Target: c-type cytochrome from *Sphingobacterium* (possibly one domain of it): MTVLNVSYTNFSKALFETKCSSCHATGRSASGRWTFSGYISVKDNIAKINNAVLVTKSMPLGSSLSAKEIELLDAWIKRNSPEN
Starting antibody Fv, with H: for the heavy chain, L: for the light chain, and each numbered straight along from its first residue: VH: QVQLVQSGAEVKKPGASVKVSCKASGYTFTDALIHWVRQAPGQGLEWMGTIHPYNGRTNYAQKFQGRVSMTRDTSTSTVYMELSSLRYEDTAVYYCARKGLWFLAPPGDTPIDGLDYWGQGTLVTVSS VL: QSVLTQPASVSGSPGQSITISCTGTSSDVEGYGFVSWYQQHPGKAPKLMIYEDSKRASGVSSRFSGSKSGNTASLTISGLQAEDEADYYCFSWFRDGYGVFGGGTKLTVL

Here is the predicted structure of the unmutated complex.
């Protein structure tokens, strides 16, 4: 995928599974505030996700995004976060 | 009740360093960012940088890059800001302030994505 | 390019409404994050008034409201009172974890 065709299905789903699920999946330590459970749970909170991950860099806690992951996540959000 | 208590006023000579402490209480220390903000006499607020107490990551304003160091001690819930190579224009009140982290807040909390609690300020005077 | 511009001063009479603007200098408008607003009385630490563009902090009067459109945020104070006379600062994140304050606006209540 590229910055022109990046989607939840081809990129962001795997990113959130890798970076966010350990704390935010159902039943995990931080899931009470926000649960990663699929596209809708991400889309409904996209402004908070953008703020924490790209703007303030306050998340994730234990890992970081690569320069390519940052580029693709930013492009996806700027394309209005398409599912497909 | 969230409280940030800073160390006392300092008088320093040009070229010296100063280290200001900020002790946090009333919340889980690693669940919020700490910002450092200064204000020269008669001037506006100037953002210096942040430290994330969970992992120690810092972000510094370009103006201070190379002169500022922010650290934390999780065992005492204390952050430190050290400014080196002091100049007369570094005379200011230095504040620490807390920013809540939405993704870490307990479900019943209303986390504040803003600087909701401030220390009392620490006056640093640089004079010869 | 990460500078936030505020008017140096604004004034109003008791009971009036005023608006303080906060405008980002413009090359990457999408790099700006949530805006917050701070009130500072002389000799005191700043107090958070508005966060996330438009949400009031706890204990802040409903006379204070915030909004954002494009690269300009606005703080509106309705029903001006003498105690509203203070300095007001906007703050925004700019991408990569950096913050910036506006230059501040002195509000005078005549």
């Amino acid at each position: 995928m590229t910055v022109l065709n990046v989607s939840y299905t081809n990129f962001s789903k795997a990113l959130f599974e890798t970076k966010c699920s350990s704390c935010h999946a159902t039943g995990r330590s931080a899931s009470g505030r926000w649960t990663f459970s699929g596209y809708i749970s991400v889309k409904d909170n996209i402004a908070k996700i953008n703020n924490a991950v790209l703007v303030t860099k306050s998340m994730p806690l234990g890992s970081s995004l690569s320069a390519k992951e940052i580029e693709l996540l930013d492009a996806w959000i700027k394309r209005n976060s398409p599912e497909n | 009740q969230v409280q940030l208590v800073q160390s006392g006023a300092e008088v320093k000579k040009p070229g010296a360093s100063v280290k200001v402490s900020c002790k946090a209480s009333g919340y889980t220390f690693t669940d919020a960012l700490i910002h450092w903000v200064r204000q020269a006499p008669g001037q506006g607020l100037e953002w210096m940088g942040t430290i994330h107490p969970y992992n120690g990551r810092t972000n510094y304003a370009q103006k201070f890059q190379g002169r500022v160091s922010m650290t934390r001690d999780t065992s005492t819930s204390t952050v430190y800001m050290e400014l080196s190579s002091l100049r007369y224009e570094d005379t200011a009140v230095y504040y620490c302030a807390r920013k809540g982290l939405w993704f870490l807040a307990p479900p019943g909390d209303t986390p504040i994505d803003g600087l909701d609690y401030w220390g009392q300020g620490t006056l640093v005077t640089v004079s010869s | 390019q990460s500078v936030l511009t505020q008017p140096a001063s604004v004034s109003g009479s008791p009971g009036q409404s005023i608006t303080i603007s906060c405008t980002g200098t413009s090359s990457d408008v999408e790099g700006y994050g949530f805006v917050s607003w701070y009130q500072q009385h002389p000799g005191k630490a700043p107090k958070l008034m508005i966060y996330e563009d438009s949400k009031r902090a706890s204990g802040v009067s409903s006379r204070f409201s915030g909004s954002k459109s494009g690269n300009t945020a606005s703080l509106t104070i309705s029903g001006l009172q003498a105690e509203d006379e203070a300095d007001y600062y906007c703050f925004s994140w700019f991408r990569d974890g950096y913050g910036v304050f506006g230059g501040g606006t002195k509000l005078t209540v005549l």

Every structure and every binding effect described here is a computed prediction, and none of it has been measured.

## Trial 1: H:H52N

What happens when the histidine at H:52, in CDR-H2, becomes asparagine? The edit H:H52N is predicted to be harmful, and the template stays as it was. In the template, the H:H52 side chain hydrogen-bonds to the backbone of target S58, in a loop, and rests against that residue. The model of the variant is too uncertain to show what replaces this. Asparagine can also hydrogen-bond, so the loss may come from its smaller size and missing ring.

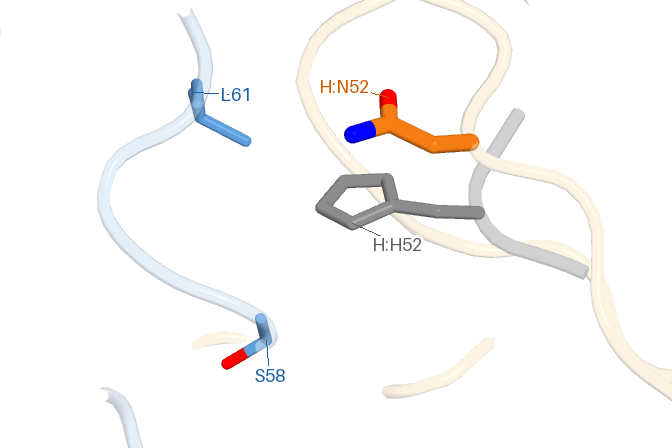
Edit H:H52N, with the old side chain in gray, the new one in orange and target residues S58 and L61 in blue. The close-ups each come from a single predicted structure, whose polar contacts are dashed; the text counts only contacts that most of the models share.

## Trial 2: H:H52V and H:R57Y

How does the template respond when two CDR-H2 positions change together, H:H52V and H:R57Y? The pair is predicted to be harmful, so neither edit is kept. H:H52 holds target S58 as before, while the H:R57 side chain hydrogen-bonds to the backbone of target P60 and S63 in the same loop. Valine cannot make a side-chain hydrogen bond, and tyrosine lacks arginine's charge, which may matter here. The variant's pose is unreliable, though, and the trial cannot divide the blame.

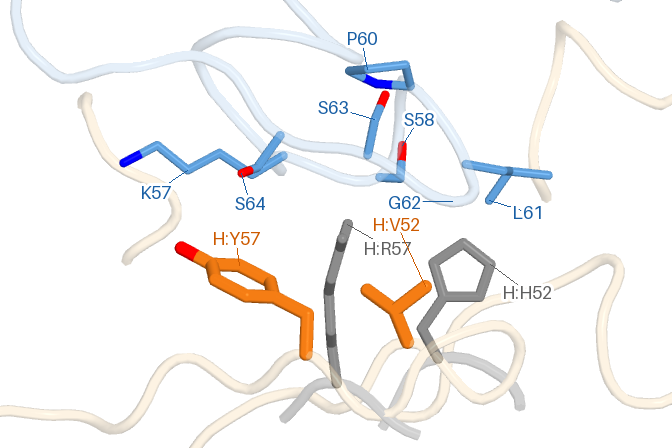
Edits H:H52V and H:R57Y, shown near target residues S58, P60, L61 and S63.

## Trial 3: H:K99Y, L:G31N and L:W93G

What do three edits do at once: H:K99Y in CDR-H3, L:G31N in CDR-L1 and L:W93G in CDR-L3? Together they are predicted to be strongly helpful, and all three are carried forward into the template. H:K99 had only a marginal touch on target T56; H:Y99 packs against T56 and hydrogen-bonds to N51. L:N31 gains a hydrogen bond to target K78. L:G93 gives up the tryptophan's packing on V55 and T56, while nearby L:R95 now hydrogen-bonds to N50 and packs on L54. The new polar and aromatic contacts may outweigh what was lost, but the trial cannot say which edit deserves the credit.

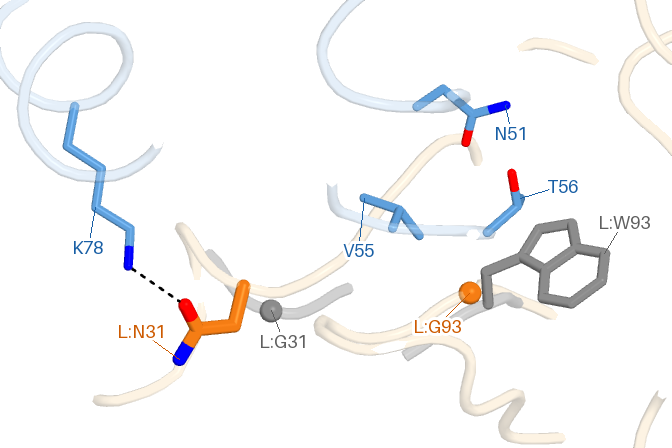
Edits L:W93G and L:G31N, shown near target residues N51, V55, T56 and K78.

## Trial 4: L:Y32F

Does the hydroxyl of L:Y32, in CDR-L1, matter to the template? Removing it with the edit L:Y32F is predicted to be harmless, with no real change either way, and the template keeps its tyrosine. L:Y32 has only a slight contact with target V55, and L:F32 has no lasting one. A side chain this little involved probably has little to lose.

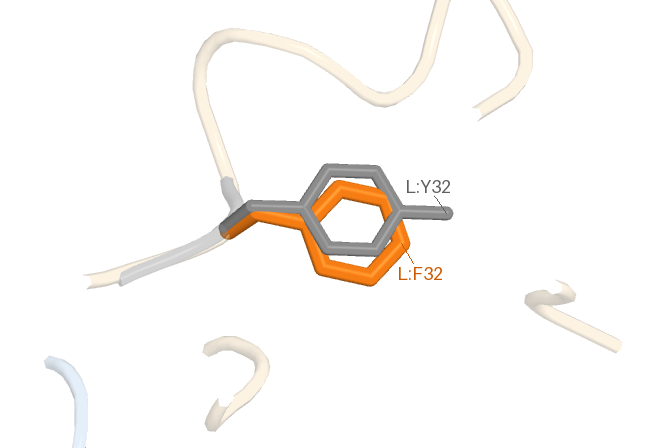
Edit L:Y32F, with no target residue close enough to be drawn.

## Trial 5: H:Y99K

What if H:99 alone returns to the lysine of the starting antibody, with L:N31 and L:G93 left in place? This edit, H:Y99K, is predicted to be strongly harmful, and the template keeps H:Y99. The hydrogen bond to target N51 and the packing on T56 both go, leaving a faint touch on T56. Nearby, H:D113 trades its salt bridge with target K48 for a hydrogen bond to N51. Lysine brings a positive charge and no ring, which seems a poor match beside target lysines. The result also suggests that H:Y99 is an important part of the gain in trial 3.

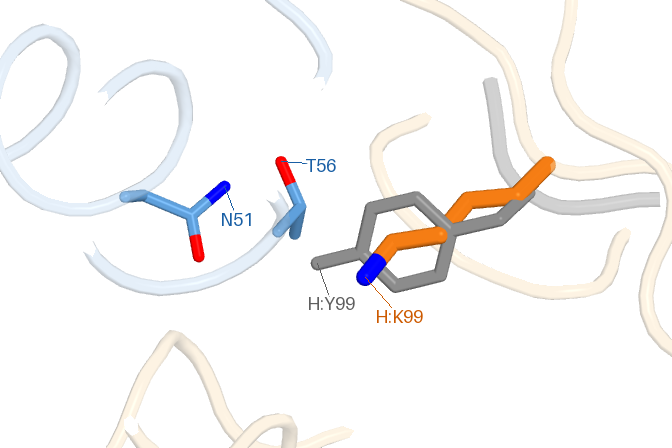
Edit H:Y99K, shown near target residues N51 and T56.

## Trial 6: H:F103L and L:G97Q

How does the template fare with H:F103L in CDR-H3 and L:G97Q in CDR-L3? The two edits together are predicted to be harmful, and neither is adopted. H:F103 sits among target H24, W34, K48, I49, A52 and M59; H:L103 packs only on A30. L:G97 shares a backbone-to-backbone hydrogen bond with target V55, and L:Q97 has no stable contact. Leucine is smaller than phenylalanine and has no ring, so it may fill this pocket poorly, though the glutamine could be just as much to blame.

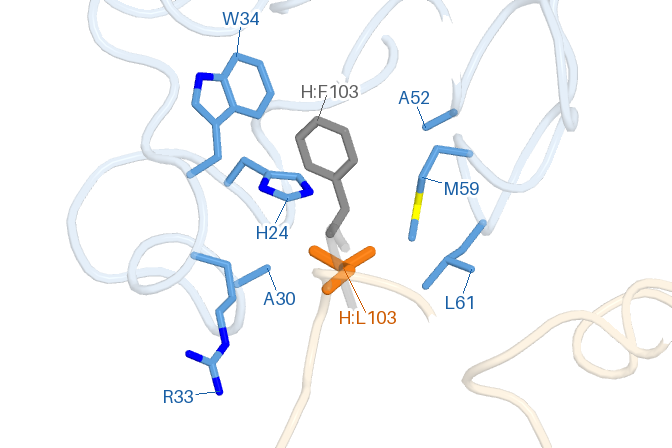
Edit H:F103L, shown near target residues H24, A30, W34, A52 and M59.

## Trial 7: H:L104V and L:D96N

What is the effect of trimming H:L104 in CDR-H3 to valine while L:D96 in CDR-L3 becomes asparagine? The pair, H:L104V and L:D96N, is predicted to be harmless, and the template is unchanged. H:L104 packs on target M59 and L61, whereas H:V104 only brushes S29 and G32. H:F103 shifts too, giving up H24 but gaining A30 and L61, which may compensate. L:N96 keeps the backbone-to-backbone hydrogen bond with target L54 that L:D96 makes.

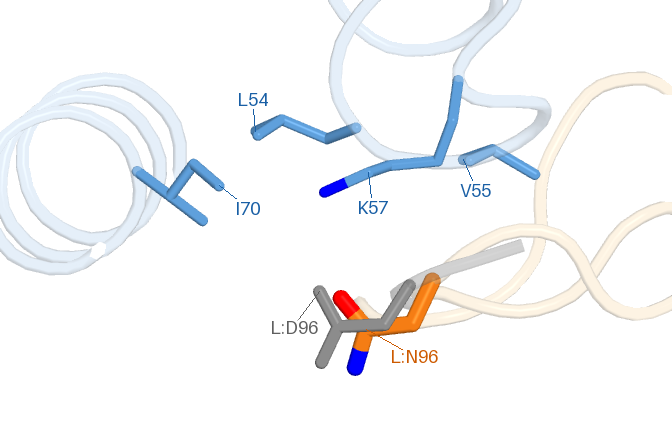
Edit L:D96N, shown near target residues L54, V55, K57 and I70.

## Trial 8: L:F94Y, L:D96R and L:G97R

Can CDR-L3 take three neighboring edits, L:F94Y, L:D96R and L:G97R? As a set they are predicted to be harmful, and none is carried forward. L:Y94 touches target V55 as lightly as L:F94 did. L:R96 keeps the backbone hydrogen bond with L54 and adds packing on I70 and a salt bridge with D74. L:R97, however, loses the backbone hydrogen bond with V55. Two added positive charges near target K57 may also be unwelcome, but the edits cannot be separated.

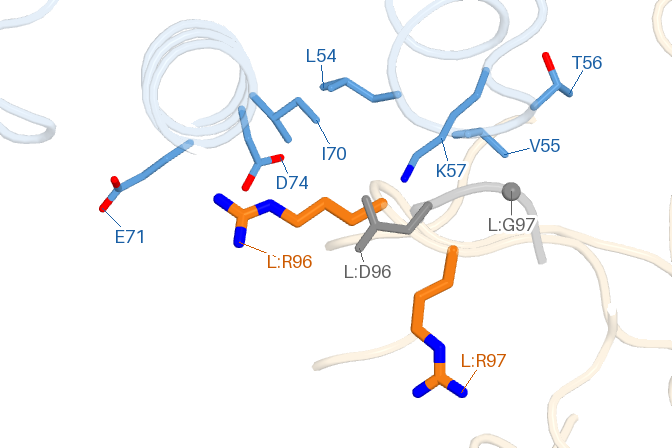
Edits L:D96R and L:G97R, shown near target residues L54, V55, K57, I70 and D74.

## Trial 9: H:P53L and L:D96N

What if L:D96N is tried again, this time beside H:P53L in CDR-H2? The pair is predicted to be helpful, and both edits join the template. The contacts do not explain why. Neither H:P53 nor H:L53 has a stable target contact, L:N96 keeps the backbone hydrogen bond with target L54, and H:L101 even loses its packing on S58. Since L:D96N was also present in the harmless pair of trial 7, its own share remains open, as does that of H:P53L.

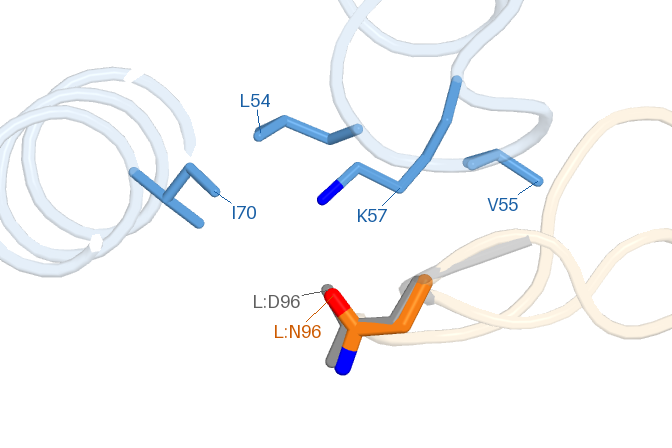
Edit L:D96N, shown near target residues L54, V55, K57 and I70.

## Trial 10: H:Y54I and L:E30Y

How do H:Y54I in CDR-H2 and L:E30Y in CDR-L1 perform together? They are predicted to be harmful, and the template keeps H:Y54 and L:E30. H:I54 still packs on target L61, as the tyrosine did. L:Y30 actually gains contacts, packing on I77 and K78 and making a backbone hydrogen bond to N50. What goes missing is an aromatic ring at H:54 and a negative charge beside K78, and either could plausibly matter.

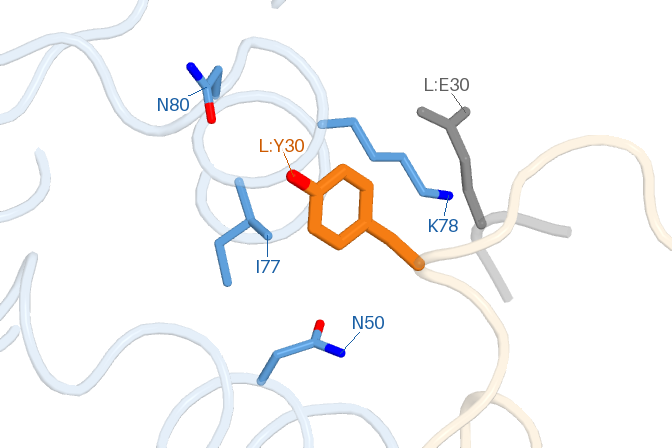
Edit L:E30Y, shown near target residues N50, I77, K78 and N80.

## Trial 11: H:F103Y

What does adding a hydroxyl to H:F103, in CDR-H3, do on its own? The edit H:F103Y is predicted to be harmful, so the phenylalanine stays in the template. H:Y103 still packs on target H24 and M59 but loses W34, K48, I49 and A52. The added polar group probably sits badly in a largely greasy pocket. With trial 6, this makes two replacements of H:F103 that fare worse, the other one tested only in company.

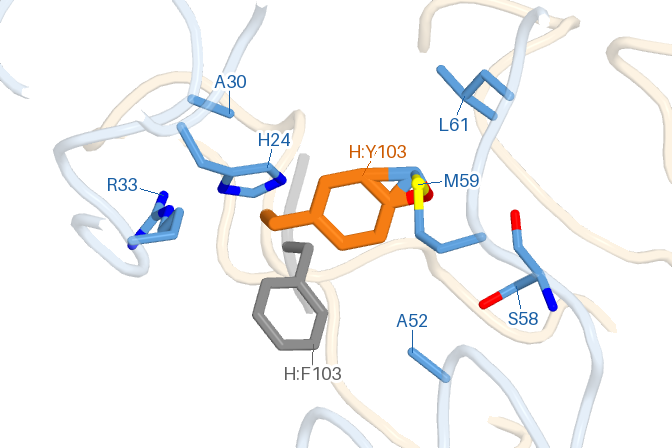
Edit H:F103Y, shown near target residues H24, A30, A52, M59 and L61.

## Trial 12: L:G33P and L:G97P

What happens if two light-chain glycines become proline, L:G33P in CDR-L1 and L:G97P in CDR-L3? The pair is predicted to be strongly harmful, and the template keeps both glycines. L:P33 does pack on target V55, where L:G33 hardly reached it. But L:P97 loses the backbone hydrogen bond with V55, and L:R95 loses its hydrogen bond to N50. Proline is bulkier and more rigid than glycine, which may disturb these loops, though the trial does not show which position is at fault.

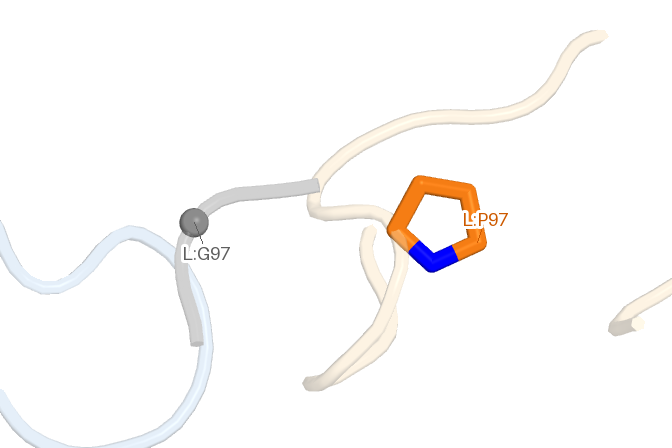
Edit L:G97P, with the old binder laid onto the new pose and no target residue close enough to be drawn.

## Trial 13: H:L101F

What changes when H:L101, in CDR-H3, becomes phenylalanine? The edit H:L101F is predicted to be helpful, and it is carried forward into the template. H:L101 only grazed target S58; H:F101 packs on S58, M59 and L61. The larger, greasy ring probably covers more of this loop. Close by, H:W102 gains a backbone hydrogen bond to target R33.

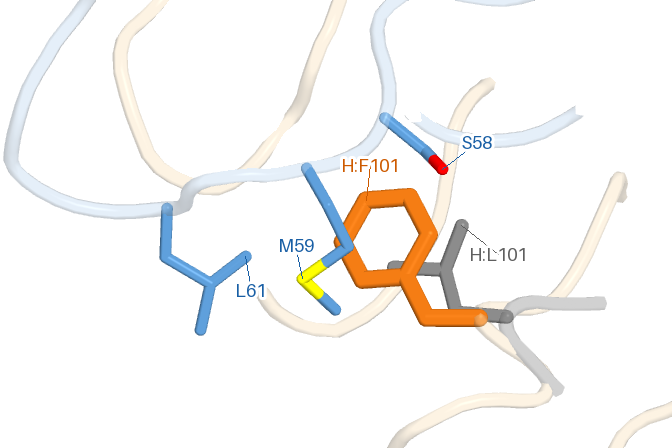
Edit H:L101F, shown near target residues S58, M59 and L61.

## Trial 14: H:F101D

And if the same position, H:101, carries an aspartate instead? The edit H:F101D is predicted to be strongly harmful, and H:F101 stays in the template. H:D101 hydrogen-bonds to target S58 and still packs on it, but contact with M59 and L61 is gone, and H:L104 also loses L61. A small charged group is probably a poor substitute for a greasy ring here, even with a new hydrogen bond.

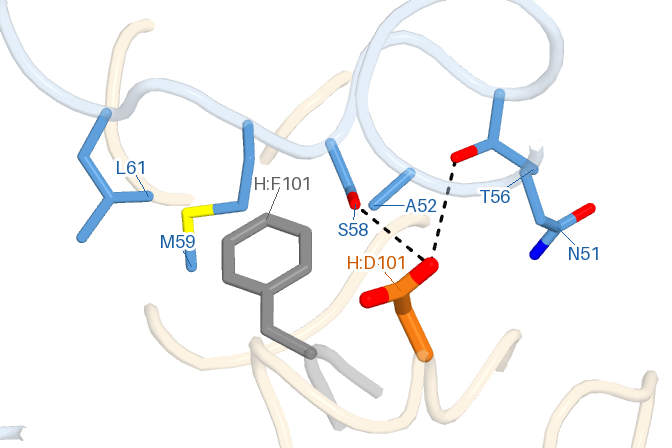
Edit H:F101D, shown near target residues S58, M59 and L61.

## Trial 15: H:Y54N

How does H:Y54, in CDR-H2, respond to asparagine with nothing else altered? The edit H:Y54N is predicted to be harmful, and the template keeps its tyrosine. Both side chains pack on target L61, so the listed contacts alone do not account for the drop. As with the isoleucine of trial 10, the aromatic ring is lost, and that may be what counts.

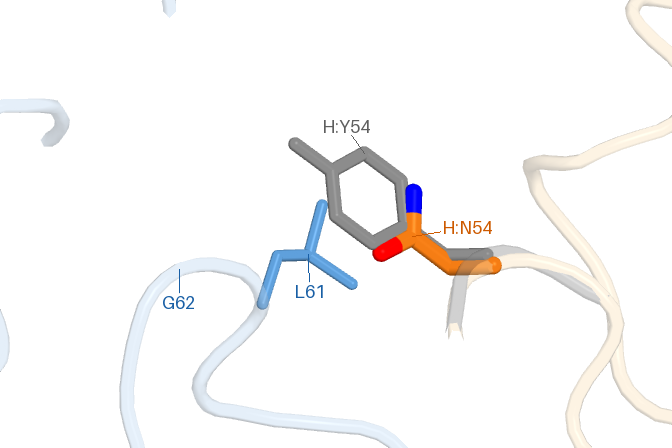
Edit H:Y54N, shown near target residues L61 and G62.

## Trial 16: H:W102F

Will a smaller aromatic do at H:W102, in CDR-H3? The edit H:W102F is predicted to be harmful, and the tryptophan stays. H:F102 still packs on target R33 and K48, but it loses W34 and the backbone hydrogen bond to R33. The salt bridge between H:D113 and K48 disappears as well. Phenylalanine is probably too small to cover the same surface.

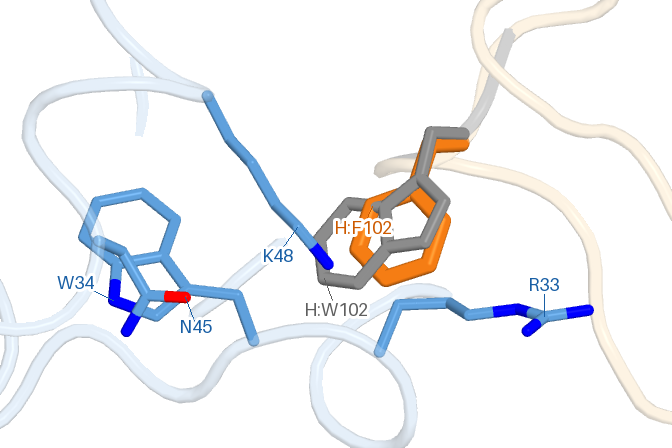
Edit H:W102F, shown near target residues R33, W34, N45 and K48.

## Trial 17: H:D113E and L:G97M

What do H:D113E in CDR-H3 and L:G97M in CDR-L3 do together? They are predicted to be strongly harmful, and the template is unchanged. In the template, H:D113 forms a salt bridge with target K48, and L:G97 a backbone hydrogen bond with V55. The variant's pose is too uncertain to trace either. Glutamate keeps the charge but is longer, and methionine is far bulkier than glycine, so size may be the trouble at one or both.

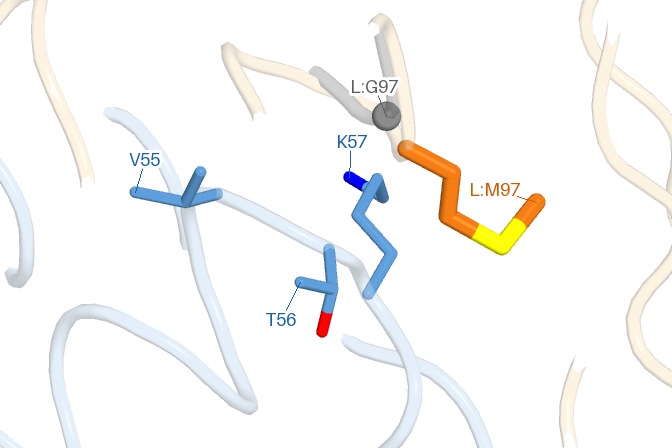
Edit L:G97M, with the variant laid onto the template's pose near target residues V55, T56 and K57.

## The best design overall

Which design comes out ahead? It is the template as it stands after trial 13, with H:P53L, H:K99Y, H:L101F, L:G31N, L:W93G and L:D96N. It is predicted to bind far better than the starting antibody.

Best design: VH: QVQLVQSGAEVKKPGASVKVSCKASGYTFTDALIHWVRQAPGQGLEWMGTIHLYNGRTNYAQKFQGRVSMTRDTSTSTVYMELSSLRYEDTAVYYCARYGFWFLAPPGDTPIDGLDYWGQGTLVTVSS VL: QSVLTQPASVSGSPGQSITISCTGTSSDVENYGFVSWYQQHPGKAPKLMIYEDSKRASGVSSRFSGSKSGNTASLTISGLQAEDEADYYCFSGFRNGYGVFGGGTKLTVL

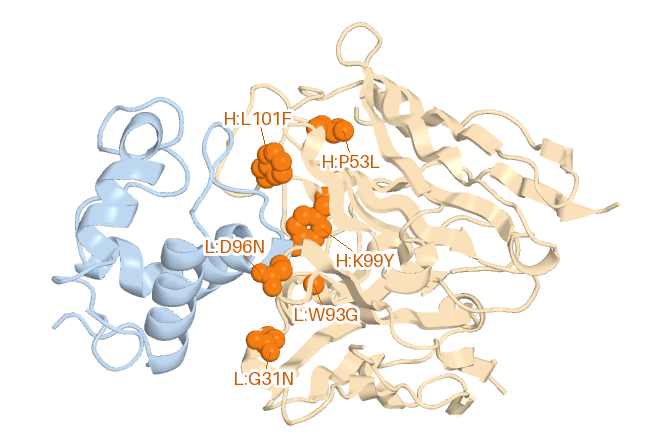
The whole final complex, with the target in pale blue, the binder in pale orange and the side chains that differ from the start as orange spheres.

## What this target wants from a binder

Which positions carry the interface, and what does each need? The predictions favor a heavy chain that does most of its work through large aromatics in CDR-H3. H:F101 covers target S58, M59 and L61, H:W102 covers R33, W34 and K48, and H:F103 fills the pocket around H24, I49, A52 and M59. Smaller or more polar replacements there are predicted to do worse. H:Y99, which meets N51 and T56, is strongly favored over lysine.

In CDR-H2, the predictions favor histidine at H:52 and an aromatic at H:54. H:L104 looks more flexible, since valine was harmless alongside L:D96N.

Target K48 and K78 suit acidic partners such as H:D113, L:E52 and L:E30, though no trial tests these charges cleanly. L:R95, next to target D74 and N50, was never edited.

What is best avoided? Mainly any side chain at L:G97: glutamine, arginine, proline and methionine all appear in harmful trials, though always with other edits. Extra positive charge near the target's lysines also looks risky, most clearly at H:99.